Mutations in a minibinder against a Bifidobacterium Fic/DOC family protein

The target, a Fic/DOC family protein from Bifidobacterium or possibly one domain of it: MLDTELVLEGEFVPSDGPARDIFAAKGVGDGMDYVRRWAQEHAPLNVDLIKRLHEVTTLDAQPVMRGQFRPYGYIARITATTVKTADPLEIYEDVEALIESLRSSTAHTILKAAGFHTFFENIHPFADGNGRTGRQLLNLMLLEAGYPPVAIKHDAGRNYSRSLEQWQIHDNAHPFLKILESSI

The starting design, a 71-residue minibinder: MSESSKERRELASDFFEFLDGGKVDIDELKELKKKYKGNRIVKRVLVFVYEAVDDESDSKDEIEDIIKEFE

In silico complex, binder last:
Amino acid sequence: MLDTELVLEGEFVPSDGPARDIFAAKGVGDGMDYVRRWAQEHAPLNVDLIKRLHEVTTLDAQPVMRGQFRPYGYIARITATTVKTADPLEIYEDVEALIESLRSSTAHTILKAAGFHTFFENIHPFADGNGRTGRQLLNLMLLEAGYPPVAIKHDAGRNYSRSLEQWQIHDNAHPFLKILESSI
Amino acid sequence: MSESSKERRELASDFFEFLDGGKVDIDELKELKKKYKGNRIVKRVLVFVYEAVDDESDSKDEIEDIIKEFE
Repeated sequence: MLDTELVLEGEFVPSDGPARDIFAAKGVGDGMDYVRRWAQEHAPLNVDLIKRLHEVTTLDAQPVMRGQFRPYGYIARITATTVKTADPLEIYEDVEALIESLRSSTAHTILKAAGFHTFFENIHPFADGNGRTGRQLLNLMLLEAGYPPVAIKHDAGRNYSRSLEQWQIHDNAHPFLKILESSI
Repeated sequence: MSESSKERRELASDFFEFLDGGKVDIDELKELKKKYKGNRIVKRVLVFVYEAVDDESDSKDEIEDIIKEFE
């Protein structure tokens, strides 16, 4: 019998094992509750919102790391490529610039959301939980625009291609919306 | 600001400006590839555009060729 009740009610974070998975699951649920509320309220997308989403959703992380960008000296580099994640000293400004580029764009919401997701993951602002936070931010943008939330990393490749082509060439977003509604 | 940060911000701005055009413009994609050659994020952007274009579009084959030439 797991100590699920103690973990959900507890003031401590397990270091590993099945109890940590329970903290992660609760954090995902709590993050999505905030995302739904922020979408309804049309909360402005900014650095504070991103940090708070990470803080809420990463219950499986150490408290000192929640809601905090990578500290100076923390290297998050994939050595097999020429692409670097953001320098910790520049994360804040890189995220702000990304948000401004998104805000200035007049493109269709779904394209903007996909682009933001790609660049957010490249910046890699947090020590952990970037994927989770990025996906929840994607869902924030979708929900605010009236689309259902989706799990983008599920296999939507060819369906994405067809639906976006319909939108771009024929000015018809309906197939894209149907694909998002069917992707769970 | 480091050169890496400058490139990242410029790429994001260029990509969103490309999206604002509303149509896939192969010449613009070639310019993006040329400007950012060697940047792994450019390949991800090109793959995203590739997935976004109809499988039967004439542009699909050209985008795929651009992606293959990236590395």

The site was mostly helical, running from an acidic patch at the target's Glu90, Glu93 and Asp94, across a nonpolar surface around Phe119 and Leu111, to a loop at Ser105 to Ala107. The binder's first helix spanned it, with Ser5, Arg8 and Arg9 at the acidic end, Leu11, Ala12, Phe15, Phe16 and Leu19 along the nonpolar stretch, and Asp20 at the loop. Its third helix added Ile41, Val45 and Phe48. All the structures and binding effects here came from computation, not experiment.

Changing the binder's Ile41 to Ala made no appreciable difference to predicted binding. From the third helix, isoleucine had rested against the target's Phe119 and Asn122, whereas alanine only grazed Asn122. Those contacts apparently contributed little, and the starting design remained the best design so far.

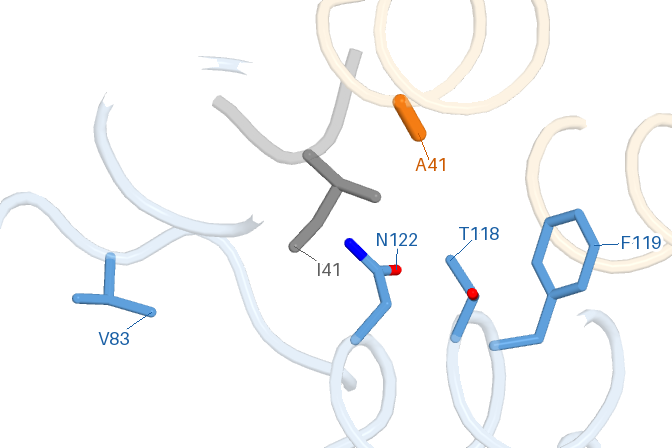
Ile41 to Ala beside the target's Thr118, Phe119 and Asn122, with the old side chain gray, the new one orange and target residues blue, as in all the close-ups. In every panel, a dashed line is a polar contact in that particular model; some don't hold up in repeat predictions, and the text doesn't count them.

With Val45 to Leu, a turn further along that helix, the modelled interface improved greatly. Valine had reached only the target's Phe119, while leucine lay against Thr118 as well. The longer side chain probably filled space that valine left open, burying more nonpolar surface. This mutant became the best design so far.

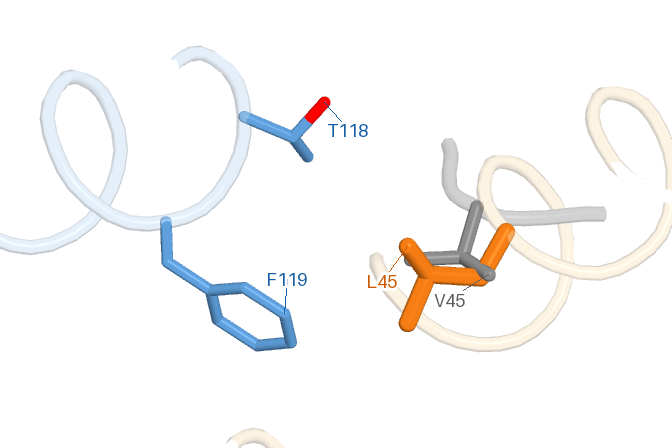
Val45 to Leu, with the target's Thr118 and Phe119.

Leu11 to Gly, in the first helix, was predicted to diminish binding severely. Leucine had leaned on the target's Phe119, and the mutant could not be placed on the target with confidence. Glycine both removes the nonpolar side chain and tends to destabilize a helix, and either could have mattered. Leu11 was kept.

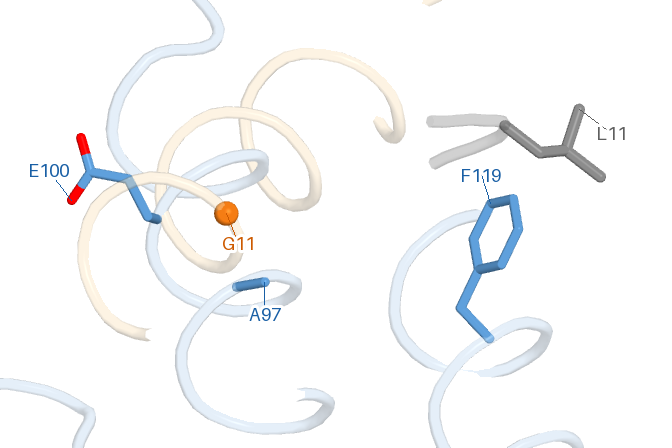
Leu11 to Gly, overlaid on the earlier design's pose, with the target's Ala97, Glu100 and Phe119.

The Glu51 to Asp mutant was predicted to bind about as well as its parent and was set aside. This third-helix residue kept its charge but traded a contact with the target's Ser161 for one with His174, while the binder's Arg8 gained a hydrogen bond to the backbone of the target's Thr85. Neither partner of position 51 seemed to matter much.

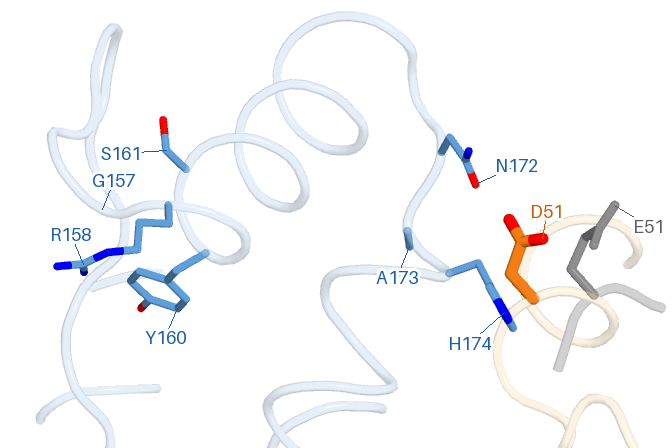
Glu51 to Asp, with target residues including Ser161 and His174.

Ser5 to Lys caused the modelled interface to deteriorate sharply. Near the start of the first helix, serine had touched the target's Glu90 and hydrogen bonded to Asp94. Lysine formed a salt bridge with Glu90, as did the binder's Arg9, but the bond from position 5 to Asp94 disappeared. The binder's Ser2 also lost its hydrogen bonds to Glu90, and Arg8 its contact with the target's Ile123. Exposed salt bridges were apparently poor compensation for that close-fitting network, so Ser5 stayed.

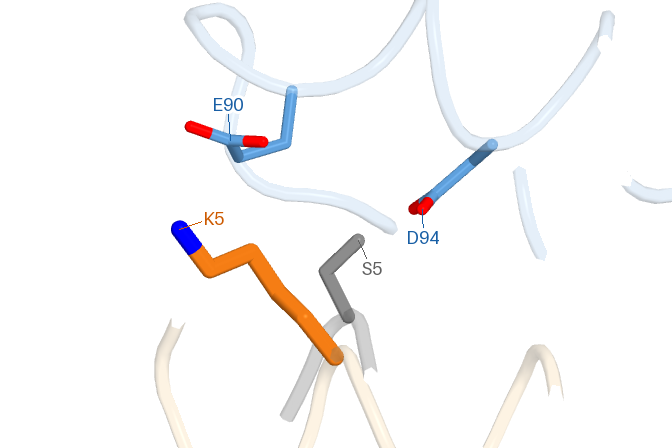
Ser5 to Lys, with the target's Glu90 and Asp94.

For Arg9 to His, one turn along, predicted binding was essentially unchanged. Arginine had lain across the target's Glu93 and Ala97 and made a salt bridge with Asp94. Histidine kept all these neighbours and hydrogen bonded to Asp94 instead, suggesting that a full positive charge was not essential here. The mutation was not carried forward.

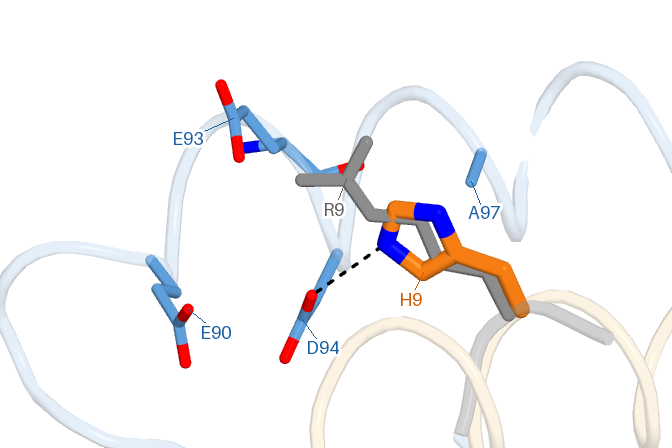
Arg9 to His, with the target's Glu90, Glu93, Asp94 and Ala97.

The Leu11 to His mutant was predicted to bind far more weakly and was discarded. As with glycine, no reliable binding pose emerged. Histidine has bulk, but it is flat and polar, so the two results together suggested that this position needed a well-fitting nonpolar side chain against the target's Phe119.

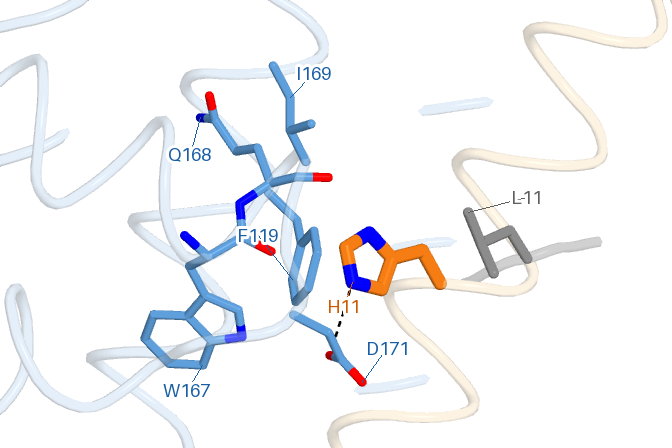
Leu11 to His, with the target's Phe119, Trp167, Gln168, Ile169 and Asp171.

Together, Lys23 to Tyr, Leu32 to Ile and Arg40 to Pro were predicted to improve binding. Position 23, in a loop, and position 32, in the second helix, made no persistent contact with the target before or after. In the third helix, Arg40 had hydrogen bonded to the target's Thr82, whereas proline sat against Val83, and the binder's Glu51 gained a salt bridge with the target's Lys178. Proline can suit the first turn of a helix, but no single mutation could be credited. All three passed into the best design so far.

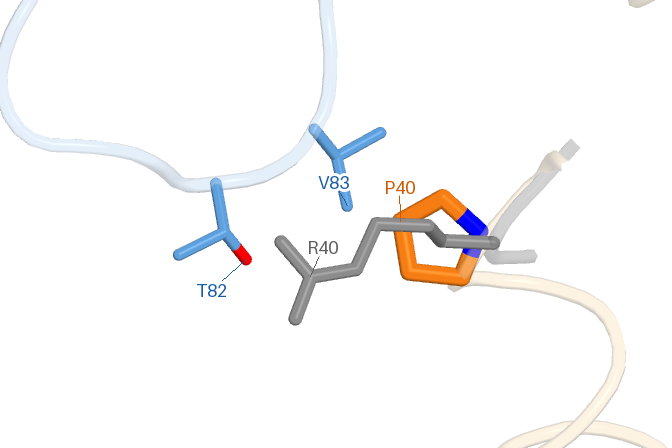
Arg40 to Pro, with the target's Thr82 and Val83.

Arg9 to Lys was predicted to impair binding. Lysine kept the salt bridge to the target's Asp94 and added one to Glu93, although the binder's Glu51 lost its bridge to the target's Lys178. The local contacts did not explain the decline. Since histidine had been tolerated, a flat group able to share hydrogen bonds may have suited this spot better than a flexible amine. Arg9 was retained.

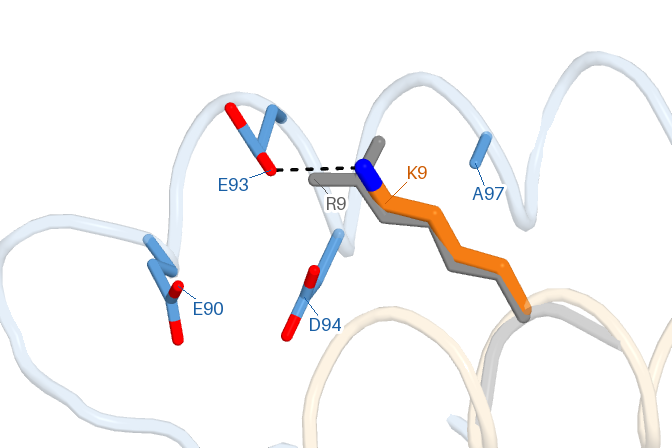
Arg9 to Lys, with the target's Glu90, Glu93, Asp94 and Ala97.

The Phe48 to Ile mutant was predicted to bind more tightly. From the third helix, phenylalanine had contacted the target's Leu111, Ala114 and Ile179. Isoleucine touched only Ala114, and the bridge from the binder's Glu51 to the target's Lys178 was lost here too. The contacts gave no obvious reason for the gain, though a smaller side chain may have let the helix settle more comfortably. This became the best design so far.

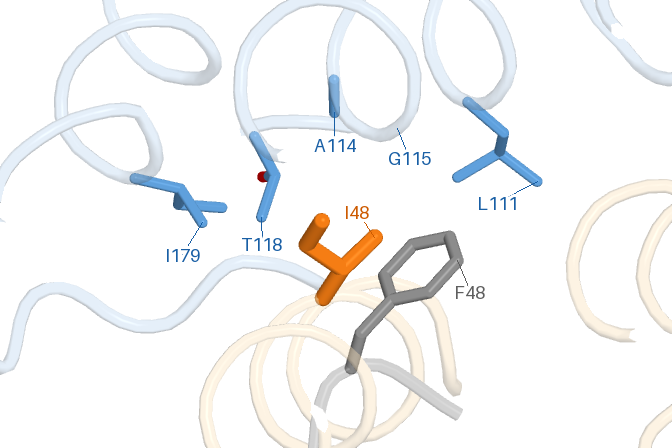
Phe48 to Ile, with target residues including Leu111, Ala114 and Ile179.

When Arg9 to His, Leu11 to Val and Ile48 to Val were combined, the modelled interface deteriorated badly. His9 hydrogen bonded to the target's Asp94 in place of the salt bridge, Val11 still met Phe119, and Val48 only skimmed Ala114 and Thr118. Histidine alone had been neutral in an earlier design, so suspicion fell on the two shortened nonpolar side chains, whose effects could not be separated. None of the three was kept.

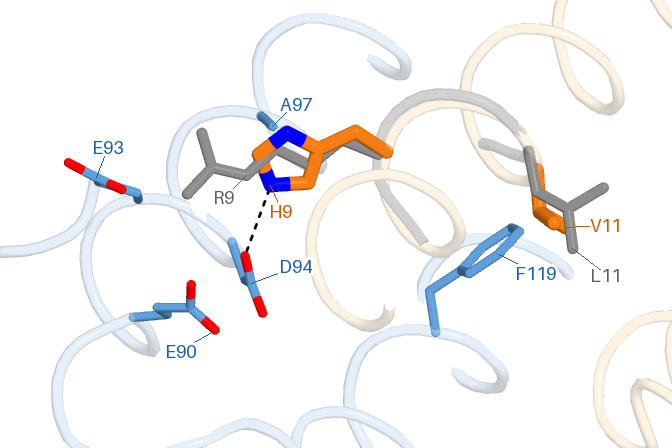
Arg9 to His and Leu11 to Val, with the target's Glu93, Asp94, Ala97 and Phe119.

A mutant carrying Met1 to Leu, Phe16 to Met and Leu19 to Ala was predicted to bind much more weakly. Position 1 merely brushed the target's Glu90 either way. In the first helix, Met16 kept several of phenylalanine's neighbours but lost the target's Leu102, and Ala19 retained Leu111 but not Ala107. The binder's Asp20 also lost its hydrogen bonds to the target's Ser105 and Thr106. Less bulk at this end of the helix plausibly loosened its hold on the loop, though the blame could not be divided. The mutant was dropped.

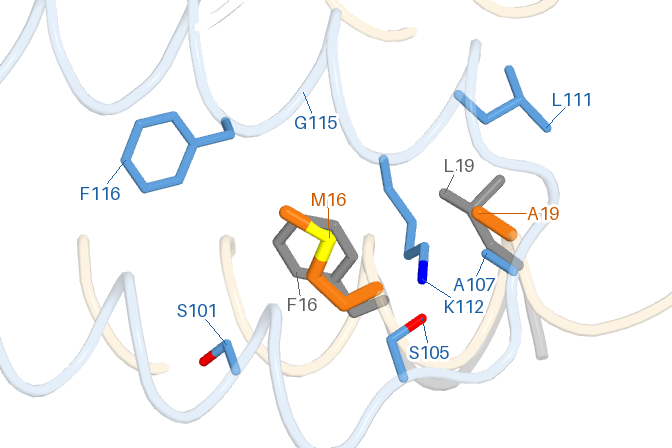
Phe16 to Met and Leu19 to Ala, with target residues including Ser101, Ser105, Ala107 and Leu111.

Ile41 to Val left the modelled interface about as good as before. Valine preserved the contacts with the target's Phe119 and Asn122, and, like alanine earlier, suggested that size mattered little here. Isoleucine stayed in place.

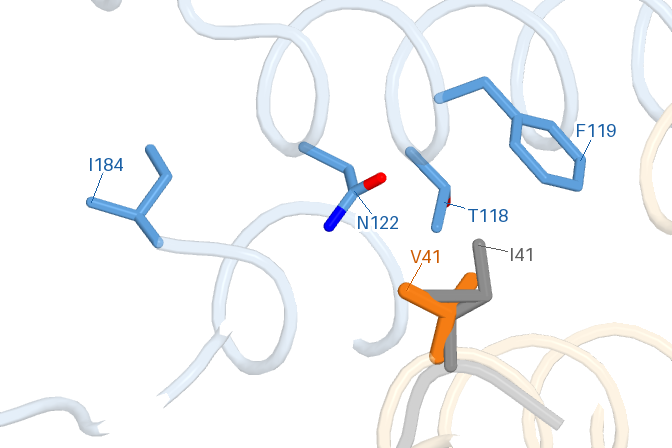
Ile41 to Val, with the target's Thr118, Phe119, Asn122 and Ile184.

Leu19 to Gln, Ile48 to Val and Lys60 to Leu together were predicted to diminish binding drastically, and were not adopted. The mutant had no dependable pose. Previously Leu19 had rested on the target's Ala107 and Leu111, and Ile48 on Ala114, while Lys60, in the fourth helix, had no lasting target contact. A polar amide at a nonpolar contact was a plausible cause, but Val48 had now appeared in two poorly scoring combinations, and an effect of Leu60 on the fold could not be excluded.

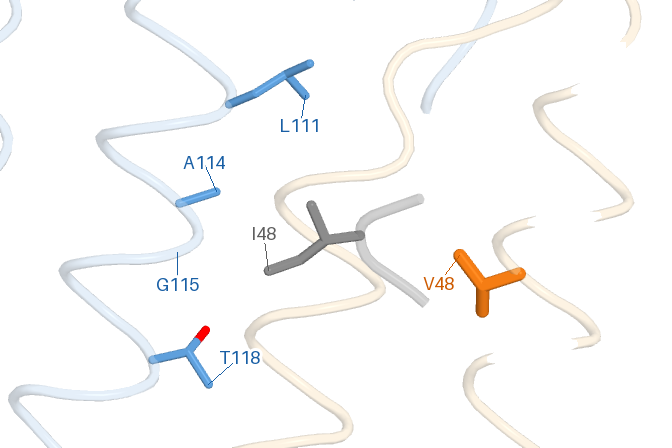
Ile48 to Val, overlaid on the earlier design's pose, with the target's Leu111, Ala114, Gly115 and Thr118.

Met1 to Arg had no clear effect on predicted binding. Both residues made only glancing contact with the target's Glu90, and the binder's tip was probably too mobile to exploit the added charge. Met1 remained.

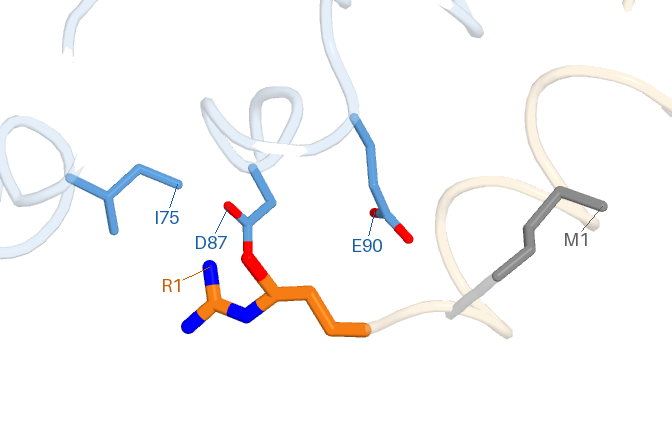
Met1 to Arg, with the old binder overlaid on the new pose, near the target's Ile75, Asp87 and Glu90.

With Val53 to Leu, predicted binding held level. Neither side chain engaged the target consistently from this loop, so the extra carbon presumably had nothing to bury against. The best design so far was unchanged.

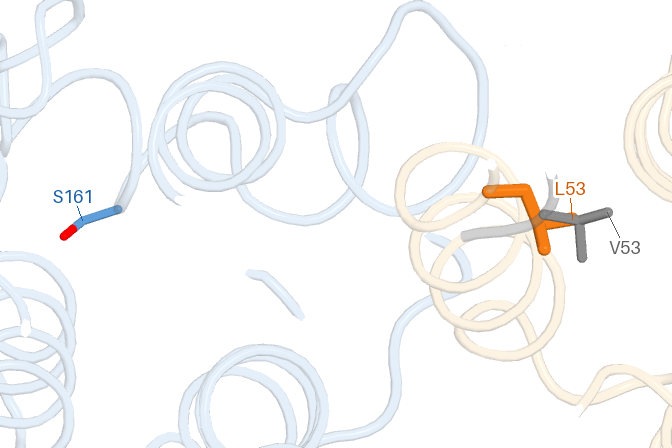
Val53 to Leu, with the target's Ser161.

Ala12 to Ile was predicted neither to boost nor to diminish binding noticeably, and was not kept. From the first helix, isoleucine maintained alanine's contact with the target's Phe119 and reached Leu98, while the binder's Phe16 also met Phe119. There seemed to be room for a larger side chain, but filling it brought no clear benefit.

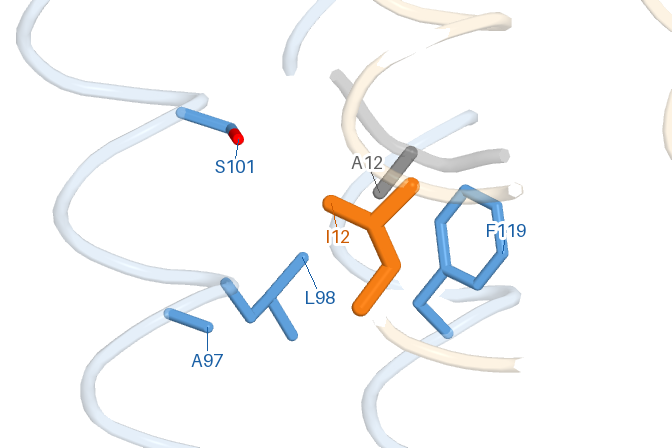
Ala12 to Ile, with the target's Ala97, Leu98, Ser101 and Phe119.

The best design overall carried Lys23 to Tyr, Leu32 to Ile, Arg40 to Pro, Val45 to Leu and Phe48 to Ile. It had a confidently modelled interface and was predicted to bind far more tightly than the start.

Its sequence: MSESSKERRELASDFFEFLDGGYVDIDELKEIKKKYKGNPIVKRLLVIVYEAVDDESDSKDEIEDIIKEFE

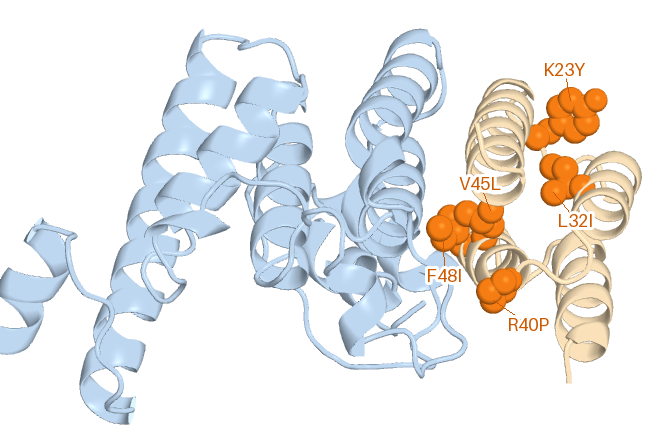
The final complex, with the target pale blue, the binder pale orange and the side chains that differ from the start as orange spheres.

Against this target, the predictions favored a nonpolar face centred on its Phe119, with polar contacts at both ends. The binder's Leu11 and Leu45 had the strongest support, with Ala12 and Phe15 alongside them. Position 48 did best with isoleucine, facing the target's Ala114. Phe16 and Leu19 were worth preserving near the target's Leu111 and the loop held by the binder's Asp20, although they were only altered in combinations. At the acidic patch, the models favored a small hydrogen-bonding serine at binder position 5 and arginine or histidine at 9, with Arg8, never mutated, bridging to the target's Asp94. Binder positions 1, 12, 41, 51 and 53 tolerated the substitutions tried.

The predictions argued against glycine or histidine at 11, against lysine at 5 or 9 despite the nearby acids, and, less certainly, against smaller or more polar residues at 16 and 19 or valine at 11 and 48. Fit appeared to matter more than additional contacts or salt bridges.